Mutating a Minibinder Against a VOC Domain-Containing Protein

The target was a VOC domain-containing protein with the sequence: MSVRRVVPDLQSDALEENRTFYGLLGFEEVMNLGWVMTLASPANPTAQLTFMTHDKTAPVTPDMSIEVDDVDTVHAALLAAGAEIVRPLRDEEWGVRRFFVKDPNDRVVNVLSHRAPPREAVNEATNEAKNEVDES

The starting binder, 88 residues long, was: MSEEEEELKREAAKTLDIILKALEKGYPYLHFAYIALGYFRELVAHFPDDEELREEMRRKIMKFLEKYPNFSEEQKAVLEYLKQILAD

Predicted starting complex, target first:
């Protein structure tokens, strides 16, 4: 059980200004969907910042996202410790499994793992995709 | 064709490009590929019966794969989610 990444989640409607400011610190834009922007350090790509305009998909906006290798084990440990879960653990349709929890400072932490499809399905999908391109 | 539909198709294509760029780079860039996958799914859902759109996007994925034949398990997982989104 380990932490893989820690990403501050910053709410802001000033995405361009943040891109410029953090660019002077050495961050580069690696994703921008208009409502969410991710900056990363090219020298250390696990150093990431996410900026979101209003989060329209969740009633609570997290202050940081922590990727762990086993979200179910972490969730069980936090429940046993009496932590306040503010968004229940569930699978999102895009391959993320996550829950939101309050830390001792009342910050909201998004704790997540990425879900791989079943191994046999992954292998078949890769082979089928290559075959379709070759035939077209 | 409405201007809204054209914009949604452009957004879907842009989002696919973001996903493919993250795939090229691998971990730890794959985190935002999952964010983009969720958005891509929503965009494609606006066109449930548009098989031409899906075939065009599959072809783009296949040309990408010709250049990058070896992927990690995490990269393969993203590819599988792309396939699932475009299957329906």
């Amino acid at each position: 059980m380990s932490v893989r990444r820690v990403v501050p989640d910053l709410q802001s409607d000033a995405l361009e200004e943040n891109r410029t400011f953090y660019g002077l610190l050495g961050f580069e834009e690696v994703m921008n969907l208009g409502w969410v922007m991710t900056l990363a350090s090219p020298a250390n790509p696990t150093a990431q910042l996410t900026f979101m305009t209003h989060d329209k998909t969740a009633p609570v906006t997290p202050d940081m996202s922590i990727e762990v290798d086993d979200v179910d084990t972490v969730h069980a440990a936090l429940l046993a410790a009496g932590a306040e879960i503010v968004r229940p653990l569930r699978d999102e349709e895009w391959g993320v499994r996550r829950f939101f929890v309050k830390d001792p400072n009342d910050r909201v932490v998004n704790v997540l793992s990425h879900r791989a499809p079943p191994r046999e399905a992954v292998n078949e999908a890769t082979n089928e995709a290559k075959n379709e391109v070759d035939e077209s | 064709m409405s201007e809204e539909e054209e914009e949604l198709k452009r957004e879907a294509a842009k989002t696919l490009d973001i996903i493919l760029k993250a795939l090229e780079k691998g971990y730890p860039y794959l985190h935002f590929a999952y964010i983009a996958l969720g958005y891509f799914r929503e965009l494609v859902a606006h066109f449930p019966d548009d098989e031409e759109l899906r075939e065009e996007m599959r072809r783009k994925i296949m040309k990408f794969l010709e250049k990058y034949p070896n992927f990690s398990e995490e990269q393969k997982a993203v590819l599988e989610y792309l396939k699932q989104i475009l299957a329906d």

All structures and changes in binding described here were computational predictions, not laboratory measurements.

The first mutant, A36L with Y81E, scored far below the starting design, which remained the baseline. Tyr81, in the binder's fourth helix, had lain against target Gly95 and Pro117 and hydrogen-bonded to the Arg115 backbone, while Ala36, in helix 2, only grazed target Leu33. The mutant could not be placed reliably on the target. An unwelcome charge at 81 or excess bulk at 36 might have been responsible.

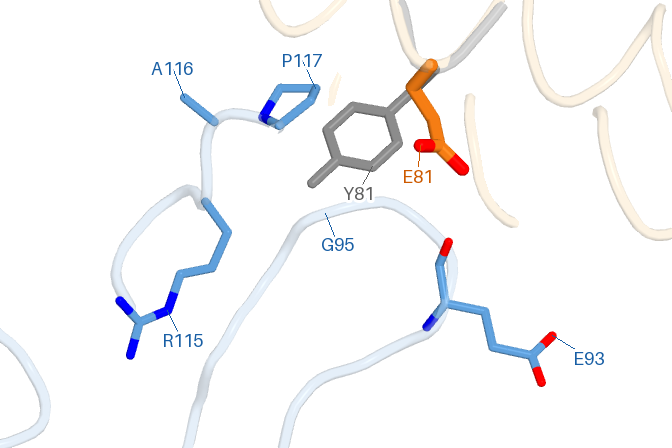
Y81E overlaid on the earlier pose near target Gly95, Arg115 and Pro117, with the old side chain gray, the new one orange and target residues blue. In every panel, a dashed line is a polar contact in that particular model; some don't hold up in repeat predictions, and the text doesn't count them.

F32N with Y81N was predicted to be neutral, and neither mutation was kept. In helix 2, Asn32 gave up the phenylalanine's contact with target Val30 but stayed against Met31 and hydrogen-bonded to Thr38 and Gln48. Asn81 preserved the bond to the target's Arg115 backbone. Polar contacts apparently could compensate for these rings.

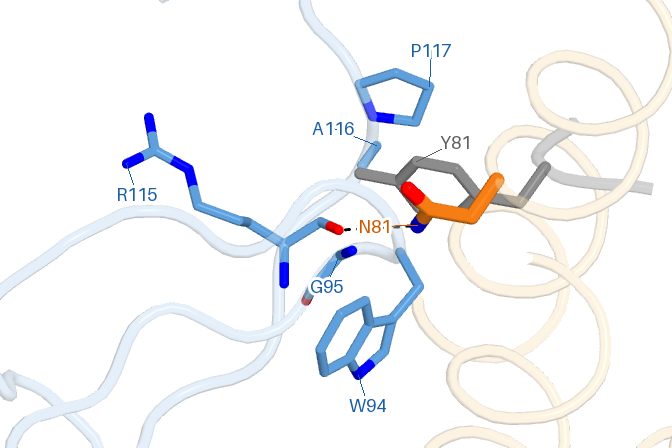
Y81N near target Trp94, Arg115 and Pro117.

P28E with F32S outperformed the baseline in silico and replaced it. In the loop before helix 2, Glu28 kept the proline's backbone hydrogen bond to target Gln48 and added one to Arg5, perhaps because glutamate frees the backbone from proline's ring. Ser32 remained against target Met31 and hydrogen-bonded to Thr38, a suitable partner for a small hydroxyl side chain. Either mutation could have supplied the gain.

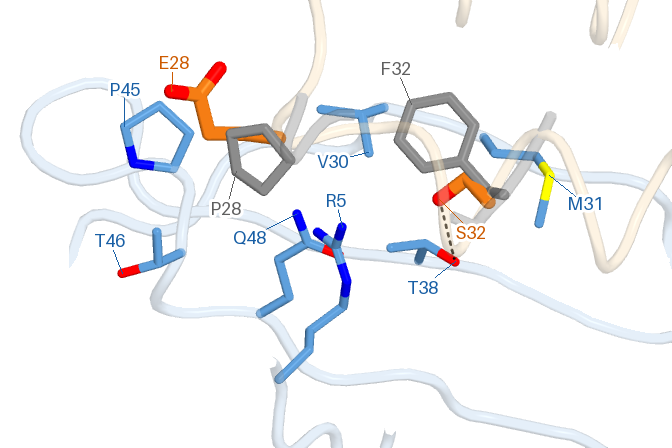
P28E and F32S among target Arg5, Met31, Thr38, Pro45 and Gln48.

Y34K with A77L was predicted to bind much worse. Tyr34, in helix 2, had rested on target Trp94, Gly95, Val96 and His114. Lysine bonded to the Gly95 backbone but lost His114, and a flexible, charged chain was probably a poor substitute for a ring on this largely nonpolar patch. In helix 4, Leu77 touched target Ala116 instead of Pro117, and binder Glu74 lost its salt bridge to target Arg4.

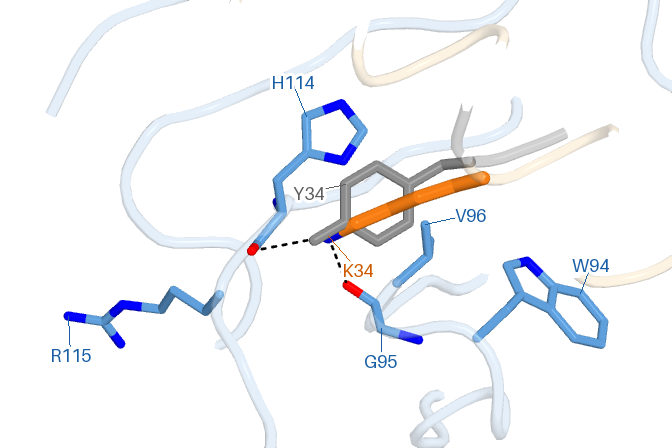
Y34K against target Trp94, Gly95, Val96 and His114.

Y27I with H31D scored below the baseline. The loop residue Tyr27 had hydrogen-bonded to target Arg4, whereas isoleucine made no lasting contact. Asp31, in helix 2, formed a salt bridge with target Arg5 but lost the histidine's contact with Val7 and sat near Glu67. Repulsion from that glutamate may have offset the new bridge.

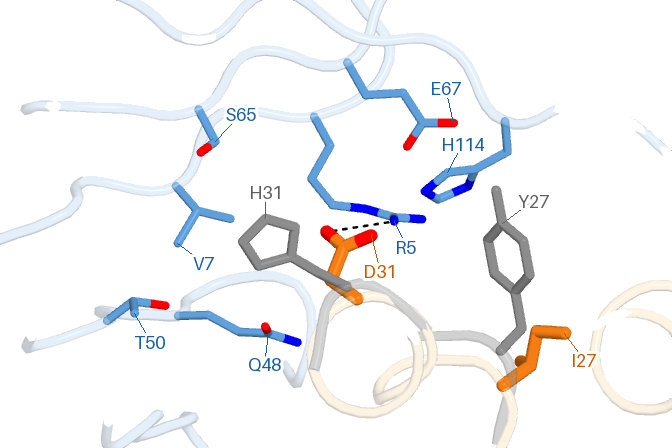
H31D and Y27I near target Arg5, Val7 and Glu67.

E28D with E74K was expected to reduce affinity. Although only one methylene shorter than glutamate, Asp28 lost the backbone bonds to target Arg5 and Gln48 and the contact with Pro45. The charge reversal at 74 removed the salt bridge to target Arg4, leaving lysine just brushing His114. Both losses plausibly contributed.

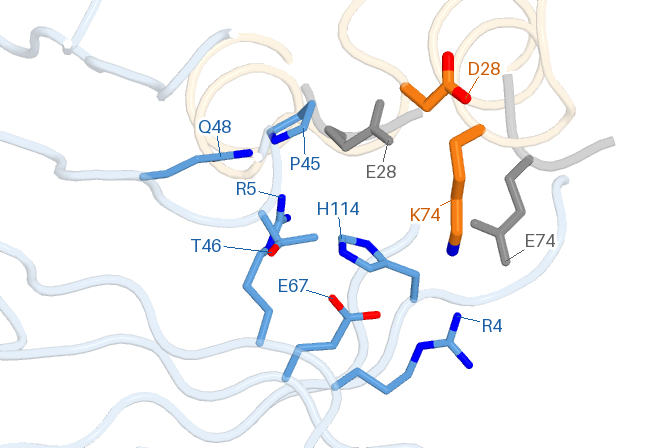
E28D and E74K near target Arg4, Arg5, Pro45 and Gln48.

Y29W with Y39Q underperformed in silico. The loop residue Tyr29 had nestled against target Val30 and Pro45. The larger tryptophan met Arg5 and Gln48 instead, and the binder shifted, suggesting a poor fit at the original site. In helix 2, Gln39 exchanged the tyrosine's packing against target Trp35 and Lys56 for a hydrogen bond to Trp35 and contact with Leu33.

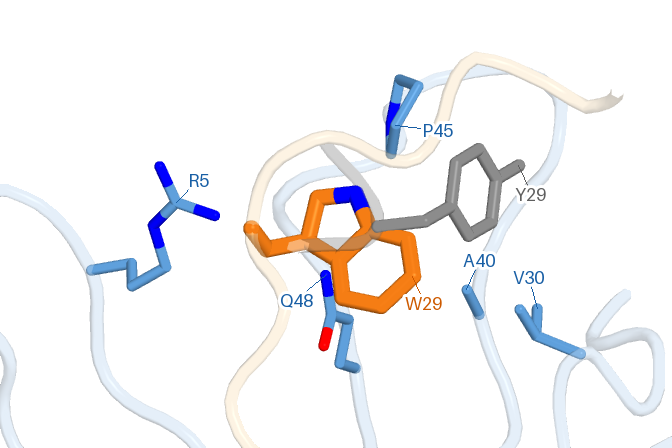
Y29W near target Arg5, Val30, Pro45 and Gln48.

Y29I with G38M was predicted to be strongly deleterious. Ile29 kept target Val30 and reached Gln48 but lost Pro45. Met38 pressed against target Trp94, which the glycine in helix 2 had scarcely touched. The binder again shifted, possibly because it could not accommodate a long side chain at 38 or a branched one at 29.

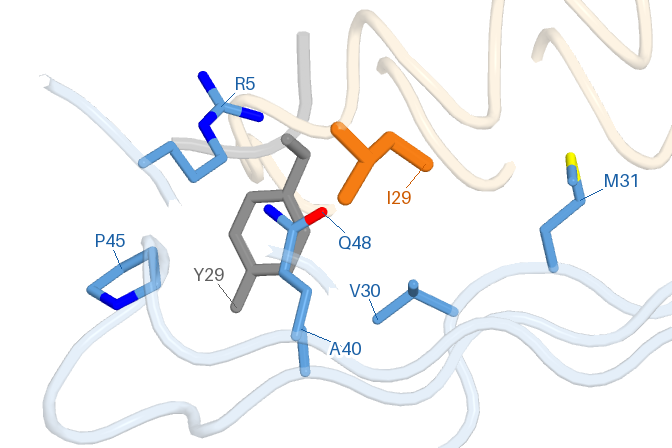
Y29I near target Val30, Pro45 and Gln48.

Y34N with A36L scored far below the baseline. Asn34 retained only Trp94 from the tyrosine's patch on the target. Leu36 made fuller contact with target Met31 and Leu33 than alanine had, but binder Ile35 lost its hold on Met31 and Trp35. Both mutations altered positions changed in earlier steep declines, so either could have been costly.

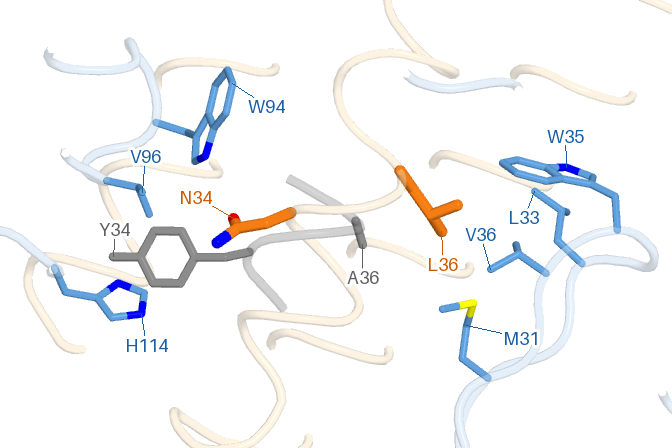
Y34N and A36L near target Met31, Leu33, Trp94, Val96 and His114.

Y27P with Y81N was predicted to be beneficial and became the baseline. Pro27 surrendered the hydrogen bond to target Arg4 and only skimmed Arg5. Asn81 covered less of the target than tyrosine but kept Trp94, Pro117 and the Arg115 backbone bond, while binder Gln84 gained contact with Pro117. The contacts did not readily explain the improvement, though proline may have stiffened the loop in a useful shape.

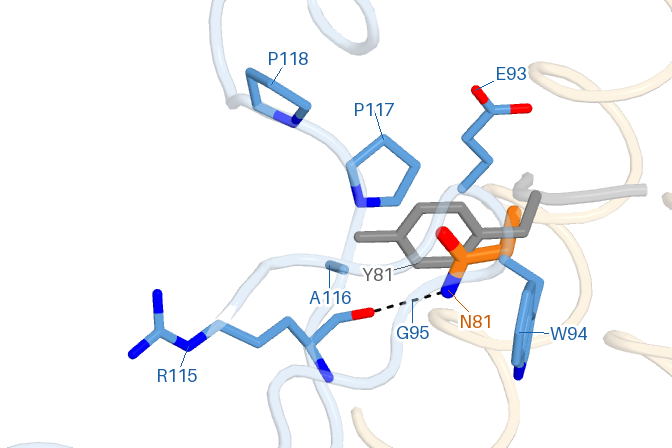
Y81N beside target Trp94, Arg115, Ala116 and Pro117.

P27S with Y29I was predicted to bind worse. Ser27 made a backbone hydrogen bond to target Arg5, but Ile29 again lost Pro45, and binder His31 no longer lay against Arg5. A looser loop, or the lack of a flat ring at 29, could account for the decline.

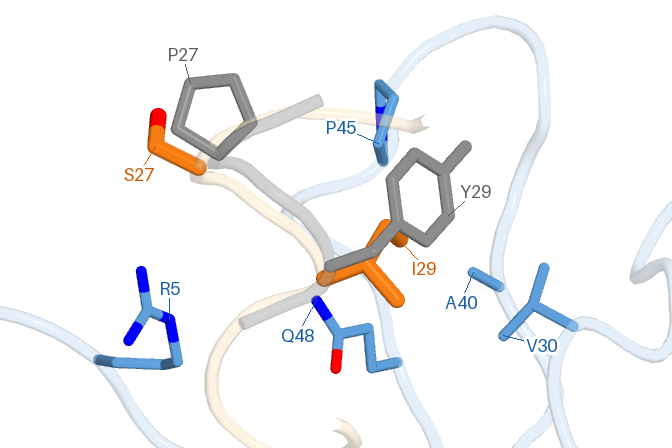
Y29I and P27S near target Arg5, Val30 and Pro45.

A22L with Y29F was expected to enhance affinity, and both mutations were carried forward. In helix 1, Leu22 reached target Met31, where alanine had made no stable contact. Phe29 kept target Val30 and Pro45 and added Ala40 and Gln48, suggesting that the ring settled better without its hydroxyl. Both extended nonpolar packing, and their contributions could not be separated.

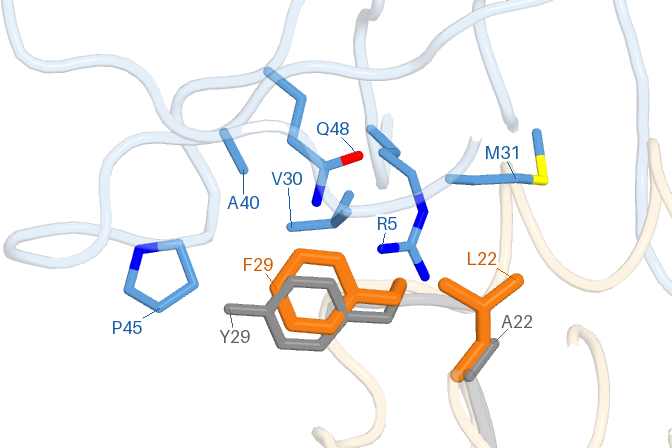
Y29F and A22L against target Val30, Met31, Ala40, Pro45 and Gln48.

S32N with M62F underperformed the baseline in silico. Asn32 hydrogen-bonded to target Gln48 instead of Thr38, while binder Glu28 and Phe29 both lost Gln48, as though asparagine competed with the loop for it. Position 62, in helix 3, made no sustained target contact with either side chain, although an effect on the binder's fold remained possible.

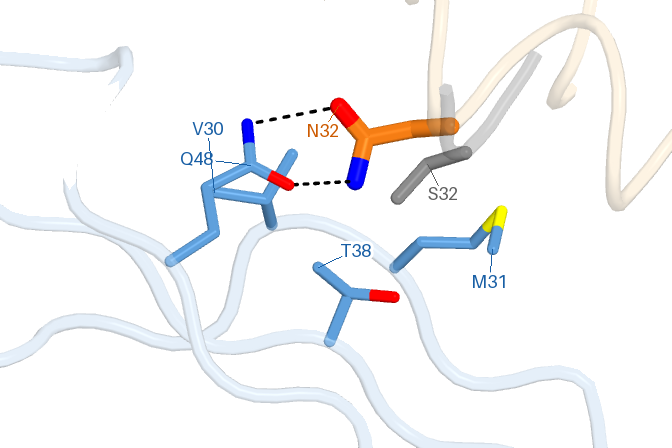
S32N near target Met31, Thr38 and Gln48.

R41K with N81H scored about level with the baseline and was not adopted. Lys41, in helix 2, preserved the salt bridge to target Glu93 but lost Trp94. His81 kept the bond to the target's Arg115 backbone and added contact with Gly95 and Ala116. The main polar interactions survived, which may explain the tolerance.

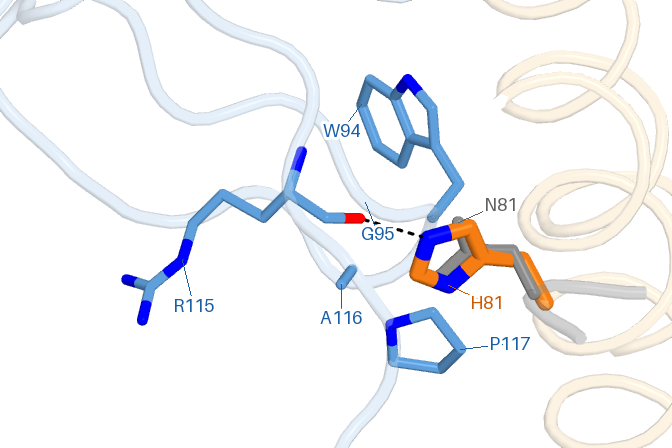
N81H near target Trp94, Gly95, Arg115, Ala116 and Pro117.

Y34N with I85R was expected to reduce affinity sharply. Asn34 hydrogen-bonded to target His114 but lost Gly95 and the backbone bond to Trp94. In helix 4, Arg85 traded the isoleucine's packing against target Trp94 for a salt bridge to Glu93. Every mutant lacking Tyr34 had fallen steeply, whatever its second mutation, which pointed to the ring's importance.

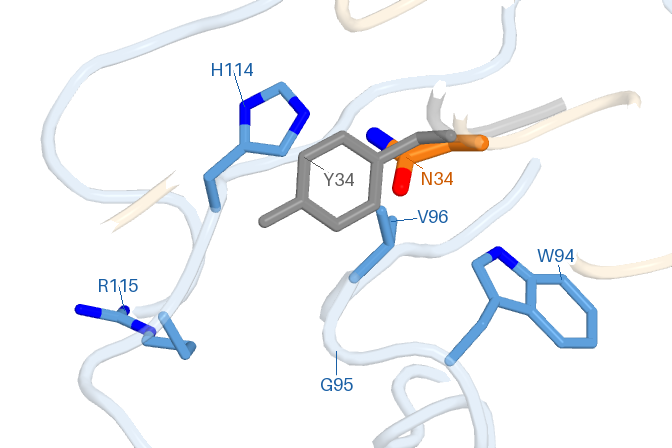
Y34N against target Trp94, Gly95, Val96 and His114.

Y39Q with R41N was predicted to leave binding about unchanged, so the baseline stood. Gln39 kept target Leu33, lost Lys56 and hydrogen-bonded to Trp35. Asn41 lost target Trp94 and replaced the Glu93 salt bridge with a hydrogen bond. This tolerance suggested that Y29W had been the likelier liability when paired with Y39Q.

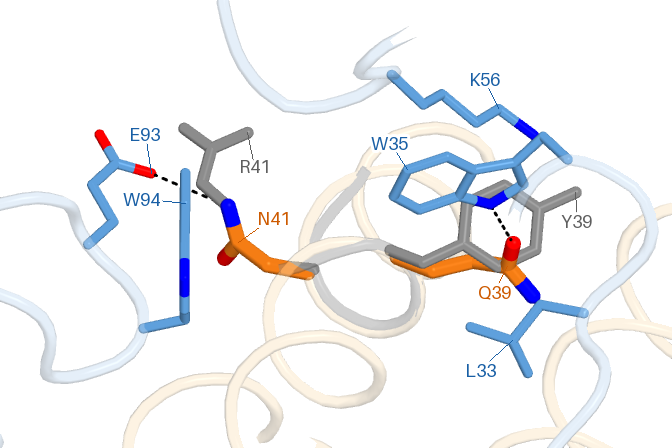
Y39Q and R41N near target Leu33, Trp35, Lys56, Glu93 and Trp94.

The best design carried A22L, Y27P, P28E, Y29F, F32S and Y81N, and scored far above the starting binder, with a confidently modelled interface. Its sequence was: MSEEEEELKREAAKTLDIILKLLEKGPEFLHSAYIALGYFRELVAHFPDDEELREEMRRKIMKFLEKYPNFSEEQKAVLENLKQILAD

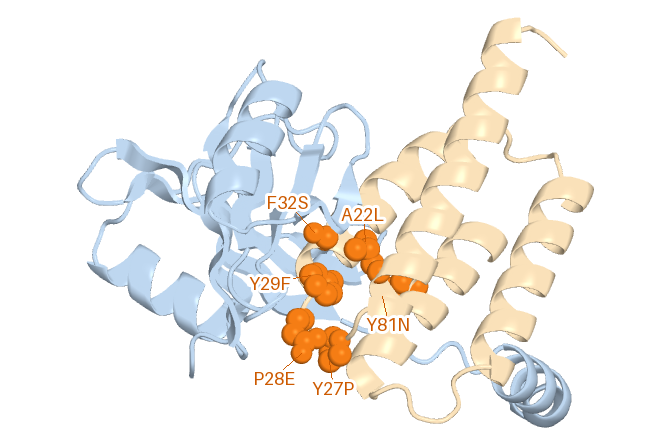
The final complex, with the target pale blue, the binder pale orange and the mutated side chains as orange spheres.

The predictions favored a binder that covered two largely nonpolar patches. On one, Tyr34 lay against target Gly95, Val96 and His114. On the other, Ile18, Leu22 and Ile35 gathered around target Met31, while Phe29 spanned the neighboring Val30, Ala40 and Pro45. The preferred loop paired Pro27 with Glu28, whose backbone bonded to target Arg5 and Gln48. Nearby, a small serine at 32 suited target Thr38, and the acidic Glu74 complemented target Arg4.

Other positions appeared more permissive. Tyrosine, asparagine and histidine at 81 all bonded to the target's Arg115 backbone. Arginine, lysine and asparagine at 41 all engaged target Glu93, and position 39 accepted glutamine.

The predictions argued most consistently against replacing Tyr34, placing leucine at 36 or putting isoleucine at 29. Tryptophan at 29, methionine at 38, lysine at 74 and acidic residues at 31 or 81 were also suspect, though each was tested only once, beside another mutation. New salt bridges did not rescue mutants that had lost packing, so the modelled interface favored well-fitted rings and an undisturbed loop over added charge.